Engineer: What is the target?

Analyst: It is 5-formyltetrahydrofolate cyclo-ligase from a Candidatus Saccharibacteria bacterium. The site spans an exposed strand edge, a neighboring helix and nearby loops.

Engineer: The target sequence is: MTKAGGKKDALRRELLARRSSLRPREVKAASAQLAARVQSAADWSVVRSVHIYDSLPHLGEVETRPIIDWLAAKQPHVTVTIGQAASNAVFPEEEFDVIFVPVVGFDREGFRLGMGGGWYDRWLAAQPQAQKIGLAYAWAELPHLPHEAHDIPLDCVVTEKEVIVLRATGE

The starting 78-residue minibinder is: MPPRKTRQVFYLDAVVPKDELDRLKSEKDRKRYLFENYGGKPLAAIDLDKDAPENLKVKELGDDLYFVRLRFIYDVEQ

This is the structural model for those sequences.
């Protein structure tokens, strides 16, 4: 095990353990606050296509359903593609304006810790025009994540406490 | 002027075993799948377009698993 890989595995384990200890009320409250902040994370009037993963809140993951419901209720011009967790074996080939990215941990350079396997990084590399919005708990922020040259940074991270802009859209 | 309707398109991408795939070939079971997986409103109110042959797209993955894309079209009043 490389030293960087071992550090990332230990951070992932620690963050997942904290996430699994959350009570359902805590997950729901944080998810509602985060979903409200998503409404200001992009210029939704010009967004035509979105990809969003279907999260697993029983595992403590931030709920994406409130965001999906908001898109359905308030953004009728947007085509929404919902990816259930196993479907990431076959990522869509079409281009998206916004891609929501699941985040276990993140840093202020826009690098993230996912579940491992590198599936999102390969797909995001093929989506250079998409705004990449990570969804995370505020407590999942880390001072630094080791990363490799092929890792794709996020453009924005939305937490229950803030919208963190990391890269301007179109740069 | 009467309320305008806008057609919003949803895709649901999933991986299912063969027996679930066989069930999803029916419109009734695709609607049930949406309700069982997304049970909340407004997504549960989506009325599927029966005449749209692209409402179910399938790719075999091996090991009795199939990628499916379900298309749902939702009329939204403004």
């Amino acid at each position: 095990m490389t030293k960087a890989g071992g550090k990332k595995d230990a951070l992932r384990r620690e963050l997942l353990a904290r996430r699994s200890s959350l009570r359902p009320r805590e997950v729901k409250a944080a998810s509602a606050q985060l979903a409200a902040r998503v409404q200001s994370a992009a210029d939704w009037s010009v967004v035509r296509s979105v990809h969003i993963y279907d999260s697993l809140p029983h595992l403590g993951e931030v709920e994406t359903r409130p965001i999906i419901d908001w898109l359905a209720a308030k953004q009728p011009h947007v085509t929404v593609t919902i990816g259930q967790a196993a479907s990431n074996a076959v990522f869509p080939e079409e281009e998206f304006d916004v891609i929501f990215v699941p985040v276990v941990g993140f840093d202020r350079e826009g690098f993230r810790l996912g579940m491992g396997g590198g599936w999102y990084d390969r797909w995001l590399a093929a989506q250079p025009q998409a705004q990449k919005i990570g969804l995370a708990y505020a407590w999942a922020e880390l001072p630094h994540l080791p990363h490799e040259a092929h890792d794709i940074p996020l453009d924005c991270v939305v937490t229950e406490k803030e919208v963190i802009v990391l890269r301007a859209t179109g740069e | 002027m009467p309320p305008r309707k806008t057609r919003q398109v949803f895709y649901l991408d999933a991986v299912v075993p063969k027996d679930e795939l066989d069930r999803l070939k029916s419109e009734k079971d695709r609607k049930r799948y949406l309700f069982e997986n997304y049970g909340g409103k407004p997504l549960a109110a989506i009325d599927l377009d029966k005449d749209a042959p692209e409402n179910l797209k399938v790719k075999e993955l091996g090991d009795d698993l199939y990628f499916v894309r379900l298309r749902f079209i939702y009329d939204v009043e403004q």

How do they meet?

Analyst: Every structure and outcome here is computed, and none is measured. The binder's first strand pairs with target V80 and I82 through backbone hydrogen bonds. Each candidate is compared with the parent, the best design so far. Mutated residues are the binder's, and the partners they touch are the target's.

Engineer: Take Q to K at position 8 and P to I at 42. Q8 hydrogen-bonds to the backbone of L71, Q75 and V78, while P42 has no steady contact.

Analyst: Computed binding goes down sharply, and no reliable pose emerges. Glutamine's amide may suit that backbone better than a charged group does.

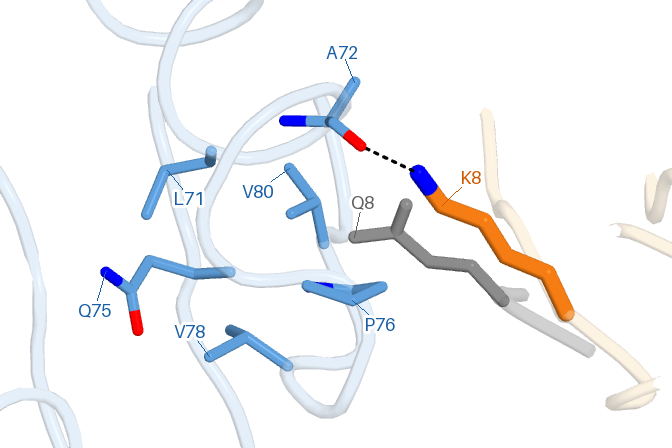
Q to K at position 8 near target L71, Q75 and V78, with the old side chain gray, the new one orange and the target blue. Each close-up shows one of several predicted models, with close polar atoms joined by dashes; the text follows the consensus of the predictions, so the two can differ.

Engineer: What about P to I at 42 with R to L at 69? R69 forms a salt bridge with E94.

Analyst: Computed binding goes far down, with no dependable placement. Leucine cannot make that salt bridge, a plausible cause.

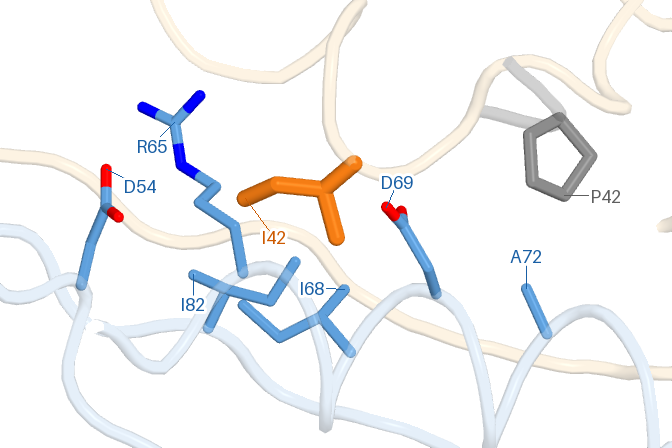
P to I at 42, overlaid on the parent's pose, near target R65, I68 and I82.

Engineer: F to V at 10 and D to W at 13? F10 rests on A72 and V80, and D13's backbone bonds to I82, Q84 and S87.

Analyst: The pose becomes uncertain as computed binding goes down steeply. Valine may underfill the hydrophobic patch, or tryptophan may crowd the strand.

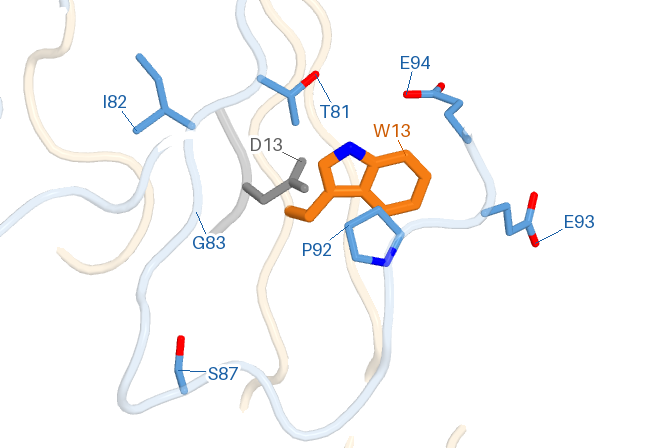
D to W at 13 near target I82, G83 and S87.

Engineer: Suppose those same starting residues, F10 and P42, change by F to E at 10 and P to K at 42.

Analyst: Computed binding goes down heavily, without a settled pose. A carboxylate probably suits A72 and V80 poorly.

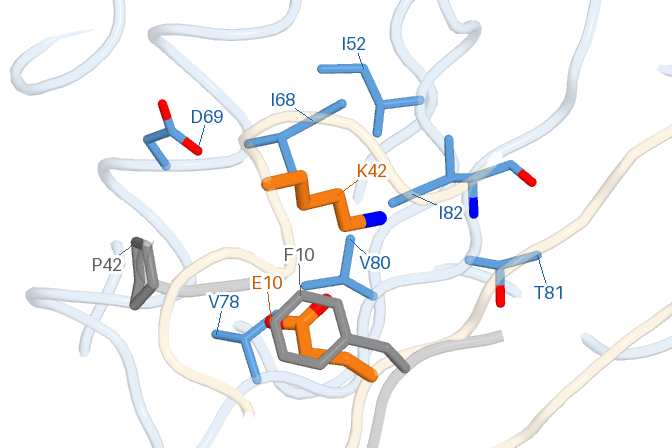
F to E at 10 and P to K at 42, overlaid on the parent's pose, near target I68, D69 and V80.

Engineer: V to M at both 15 and 76? V15 touches A86 and S87, and V76 touches P76.

Analyst: Computed binding holds about level, so the parent stays. M15 reaches N88 and M76 reaches A72, apparently an even trade.

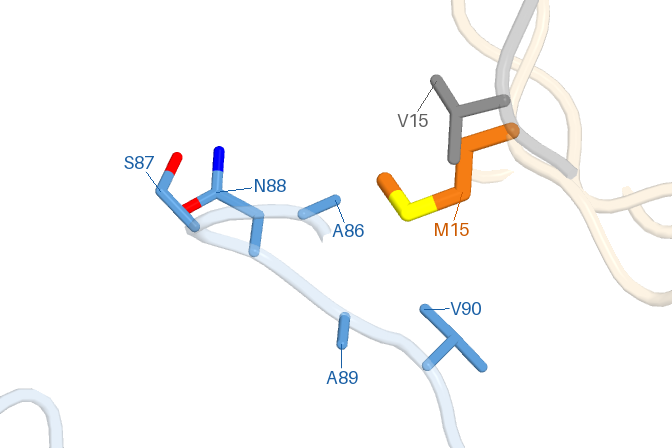
V to M at 15 near target A86, S87 and N88.

Engineer: Q to K at 8, the backbone-bonding position, with K to A at 18, which lacks steady contact?

Analyst: Computed binding goes down a long way. K8 keeps those backbone partners, but binder L12 and N37 lose Q84, and V15 loses A86. Lysine may shift the strand.

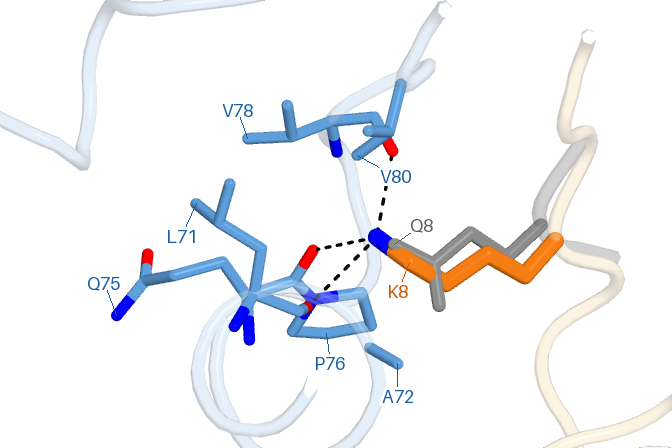
Q to K at 8 near target L71, A72, Q75 and V78.

Engineer: And Q to T at 8 with F to I at 67, which leans on V90?

Analyst: Here computed binding goes far down. I67 keeps V90, but T8 bonds to A72's backbone instead, and binder V9 loses its pairing with V80. Threonine is probably too short for glutamine's role.

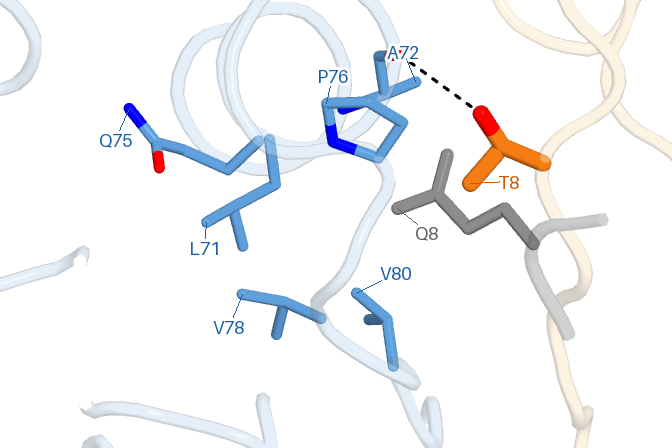
Q to T at 8 near target A72, P76 and V80.

Engineer: F to W at 10, over A72 and V80, with Y to L at 33, which hydrogen-bonds to Q84?

Analyst: Computed binding goes down. W10 adds I68 and I82, but L33 loses steady contact, binder N37 loses Q84, and Q8 loses L71 and Q75. The extra packing seemingly cannot repay those hydrogen bonds.

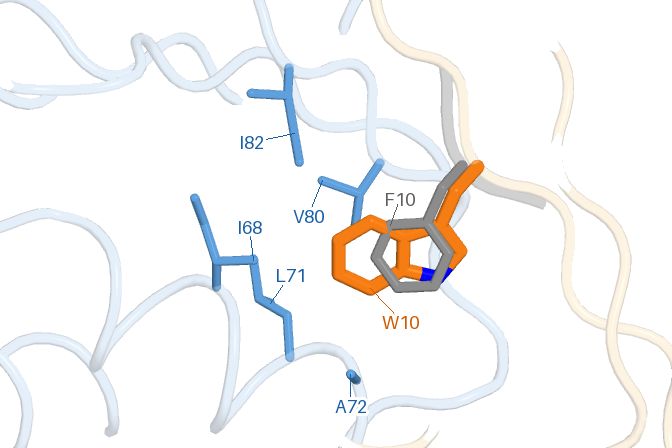
F to W at 10 near target I68, A72, V80 and I82.

Engineer: F to P at 10 and Y to R at 11? Y11 lies on T79 and T81 and pairs with V80 and I82.

Analyst: Computed binding goes down severely, leaving no credible pose. Proline lacks a backbone NH and likely distorts the strand.

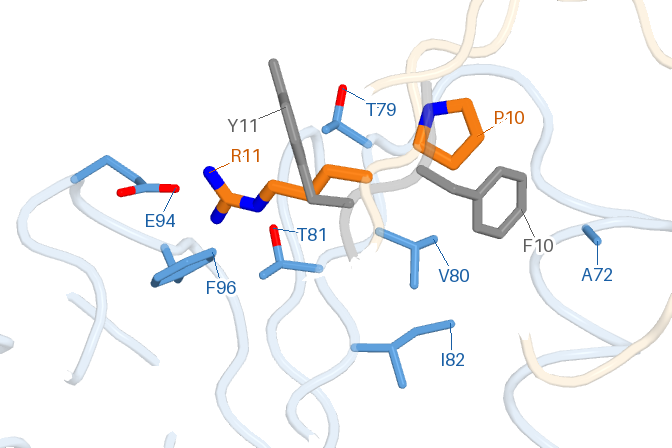
F to P at 10 and Y to R at 11, overlaid on the parent's pose, near target T79, V80 and T81.

Engineer: L to R at 12 and K to I at 59? L12 contacts I82 and Q84, and K59 grazes V90.

Analyst: Computed binding goes down by a wide margin. R12 forms a salt bridge with D54 but sits near positive R65, which may repel it. I59 makes no steady contact, and binder A14 and V15 lose their packing.

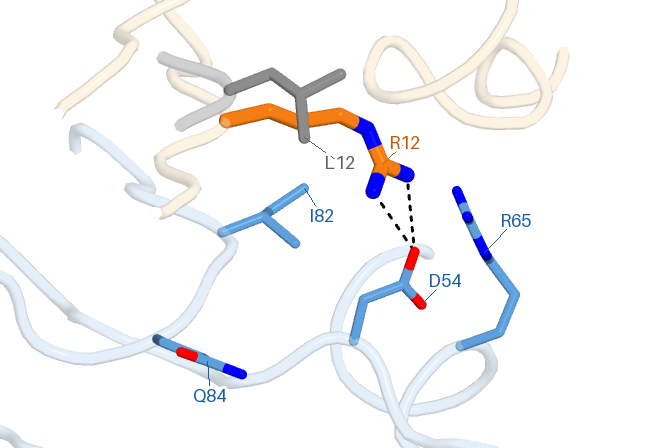
L to R at 12 near target D54, R65 and I82.

Engineer: Y to L at 11, on the paired strand, with N to R at 37, which bonds to R65 and Q84?

Analyst: Computed binding goes down greatly, and the placement is unresolved. Losing the ring or bringing arginine near R65 could each explain it.

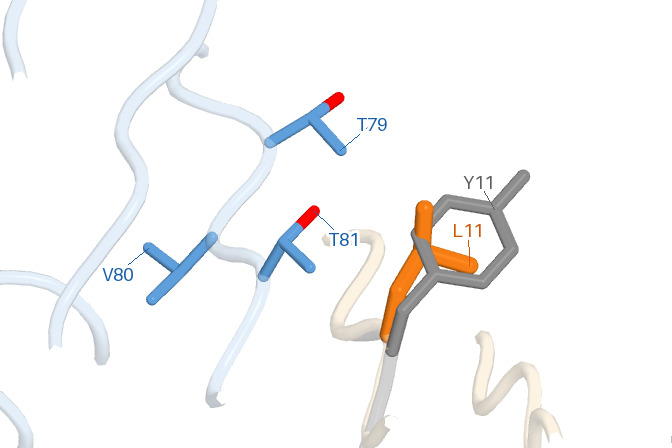
Y to L at 11 near target T79, V80 and T81.

Engineer: N to H at 37 with R to I at 69, the partner of E94?

Analyst: Again computed binding goes far down, with no trustworthy pose. Isoleucine forfeits the salt bridge, though histidine may contribute.

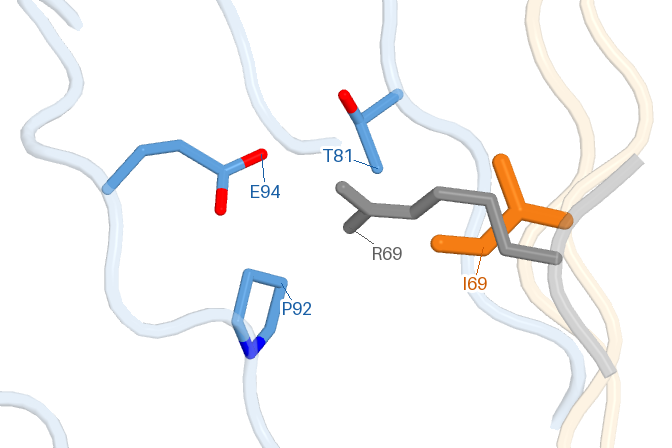
R to I at 69, overlaid on the parent's pose, near target T81, P92 and E94.

Engineer: Q to R at 8 and V to I at 9? Beside Q8's backbone bonds, V9 touches T79 and pairs with V80.

Analyst: Computed binding goes down steeply. R8 switches to A72's backbone and I9 loses steady contact, suggesting a loosened strand.

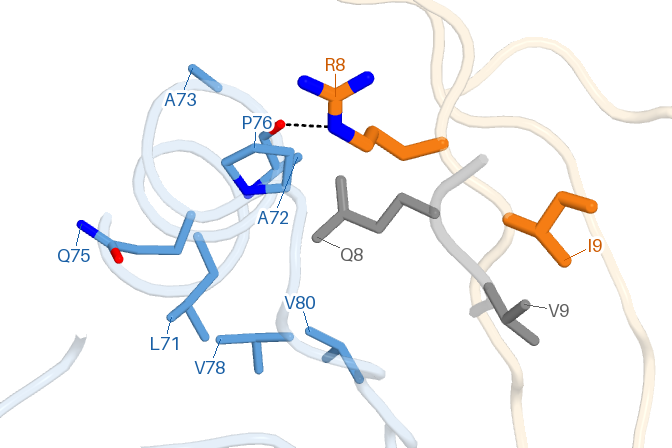
Q to R at 8 and V to I at 9 near target A72, P76 and V80.

Engineer: Y to K at 38 and R to K at 69? Y38 bonds to D54 and contacts R65 and I82, while R69 holds E94.

Analyst: Computed binding goes down sharply. The pose changes, with K38 on A86 and K69 just brushing E93. Keeping the charge at 69 does not suffice in this pair.

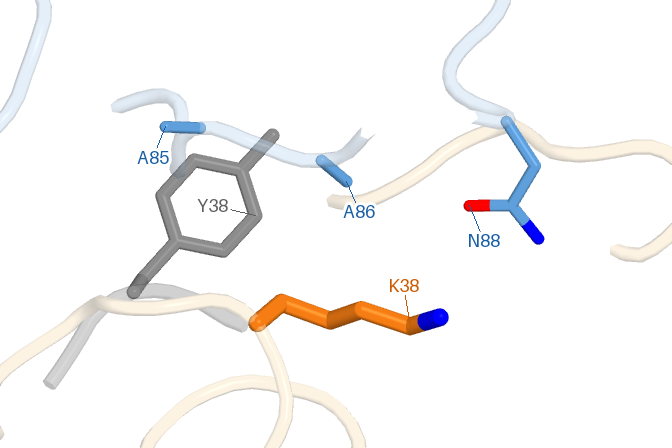
Y to K at 38, with the old binder overlaid on the new pose, near target A85, A86 and N88.

Engineer: A to T at 14 and A to P at 45? A14 touches Q84, and A45 has no steady partner.

Analyst: Computed binding goes up, making this the parent. T14 adds a hydrogen bond to Q84. P45 has no steady contact but may stiffen its loop, so either could help.

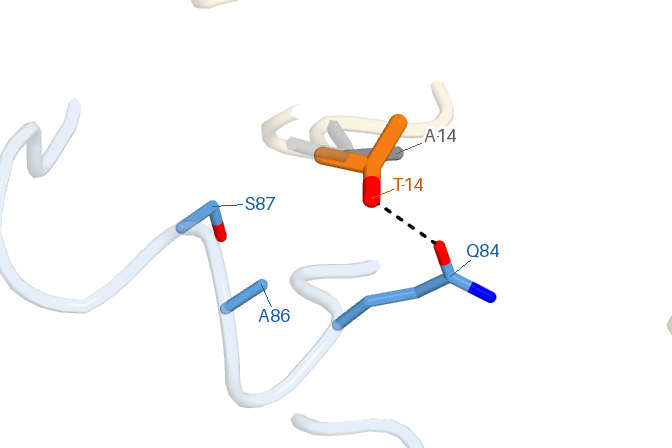
A to T at 14 near target Q84, A86 and S87.

Engineer: On that parent, P to I at 42 and D to G at 47? P42 now touches D69 and A72, while D47 has no steady partner.

Analyst: Computed binding goes up, and both mutations carry forward. I42 nestles against D54, R65, I68 and I82, and binder I46 gains A72, although T14's hydrogen bond goes. G47 makes no steady contact. Hydrophobic packing may explain the gain, but isoleucine's earlier poor showings suggest it depends on the accompanying mutations.

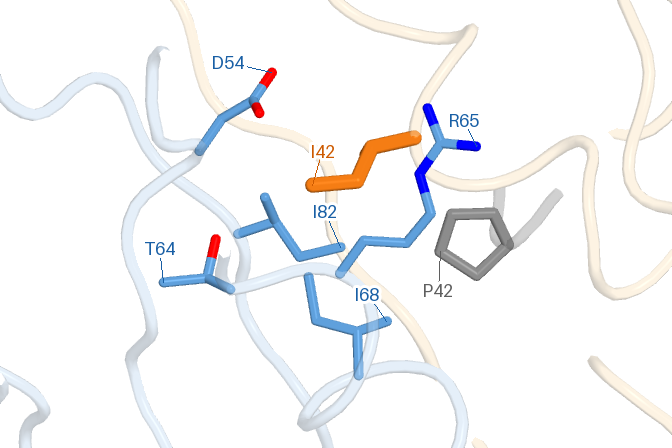
P to I at 42, with the old binder overlaid on the new pose, near target D54, R65, I68 and I82.

Engineer: F to Y at 10 and Y to H at 11? They cover A72 and V80, and T79 and T81, respectively.

Analyst: Computed binding goes far down. Y10 keeps its partners, and H11 bonds to T81 but loses T79. Binder Q8 trades L71, Q75 and V78 for A72, perhaps the main cost.

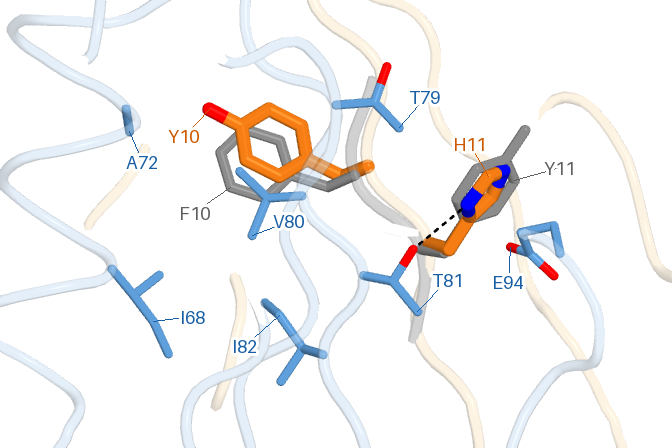
F to Y at 10 and Y to H at 11 near target A72, T79, V80 and T81.

Engineer: Which design comes out best?

Analyst: The one carrying T14, I42, P45 and G47, with computed binding far above the start and a confidently modelled interface: MPPRKTRQVFYLDTVVPKDELDRLKSEKDRKRYLFENYGGKILAPIGLDKDAPENLKVKELGDDLYFVRLRFIYDVEQ

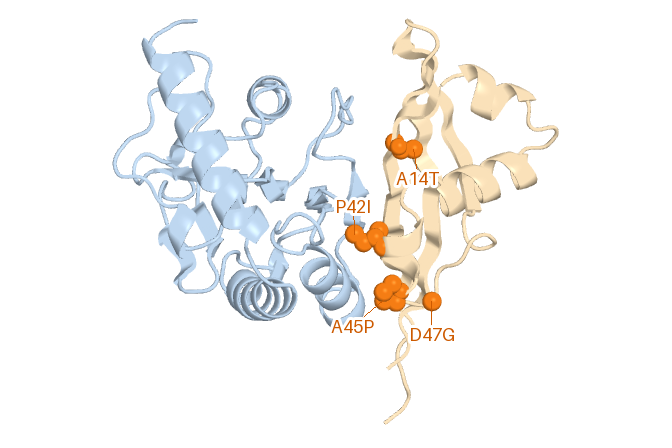
The final complex, with the target pale blue, the binder pale orange and the changed side chains as orange spheres.

Engineer: What does this target want?

Analyst: The predictions favor a binder strand paired with target V80 and I82, carrying glutamine at 8 for backbone hydrogen bonds, phenylalanine at 10 over A72 and V80, tyrosine at 11 over T79 and T81, and leucine at 12 on I82. Beyond the strand, they favor arginine at 69 for target E94 and, alongside T14, P45 and G47, isoleucine at 42 against target I68 and I82. They disfavor proline or new charges at 8 through 12, and even conservative swaps that disturb Q8's bonds. Because the mutations come in pairs, each preference remains an inference.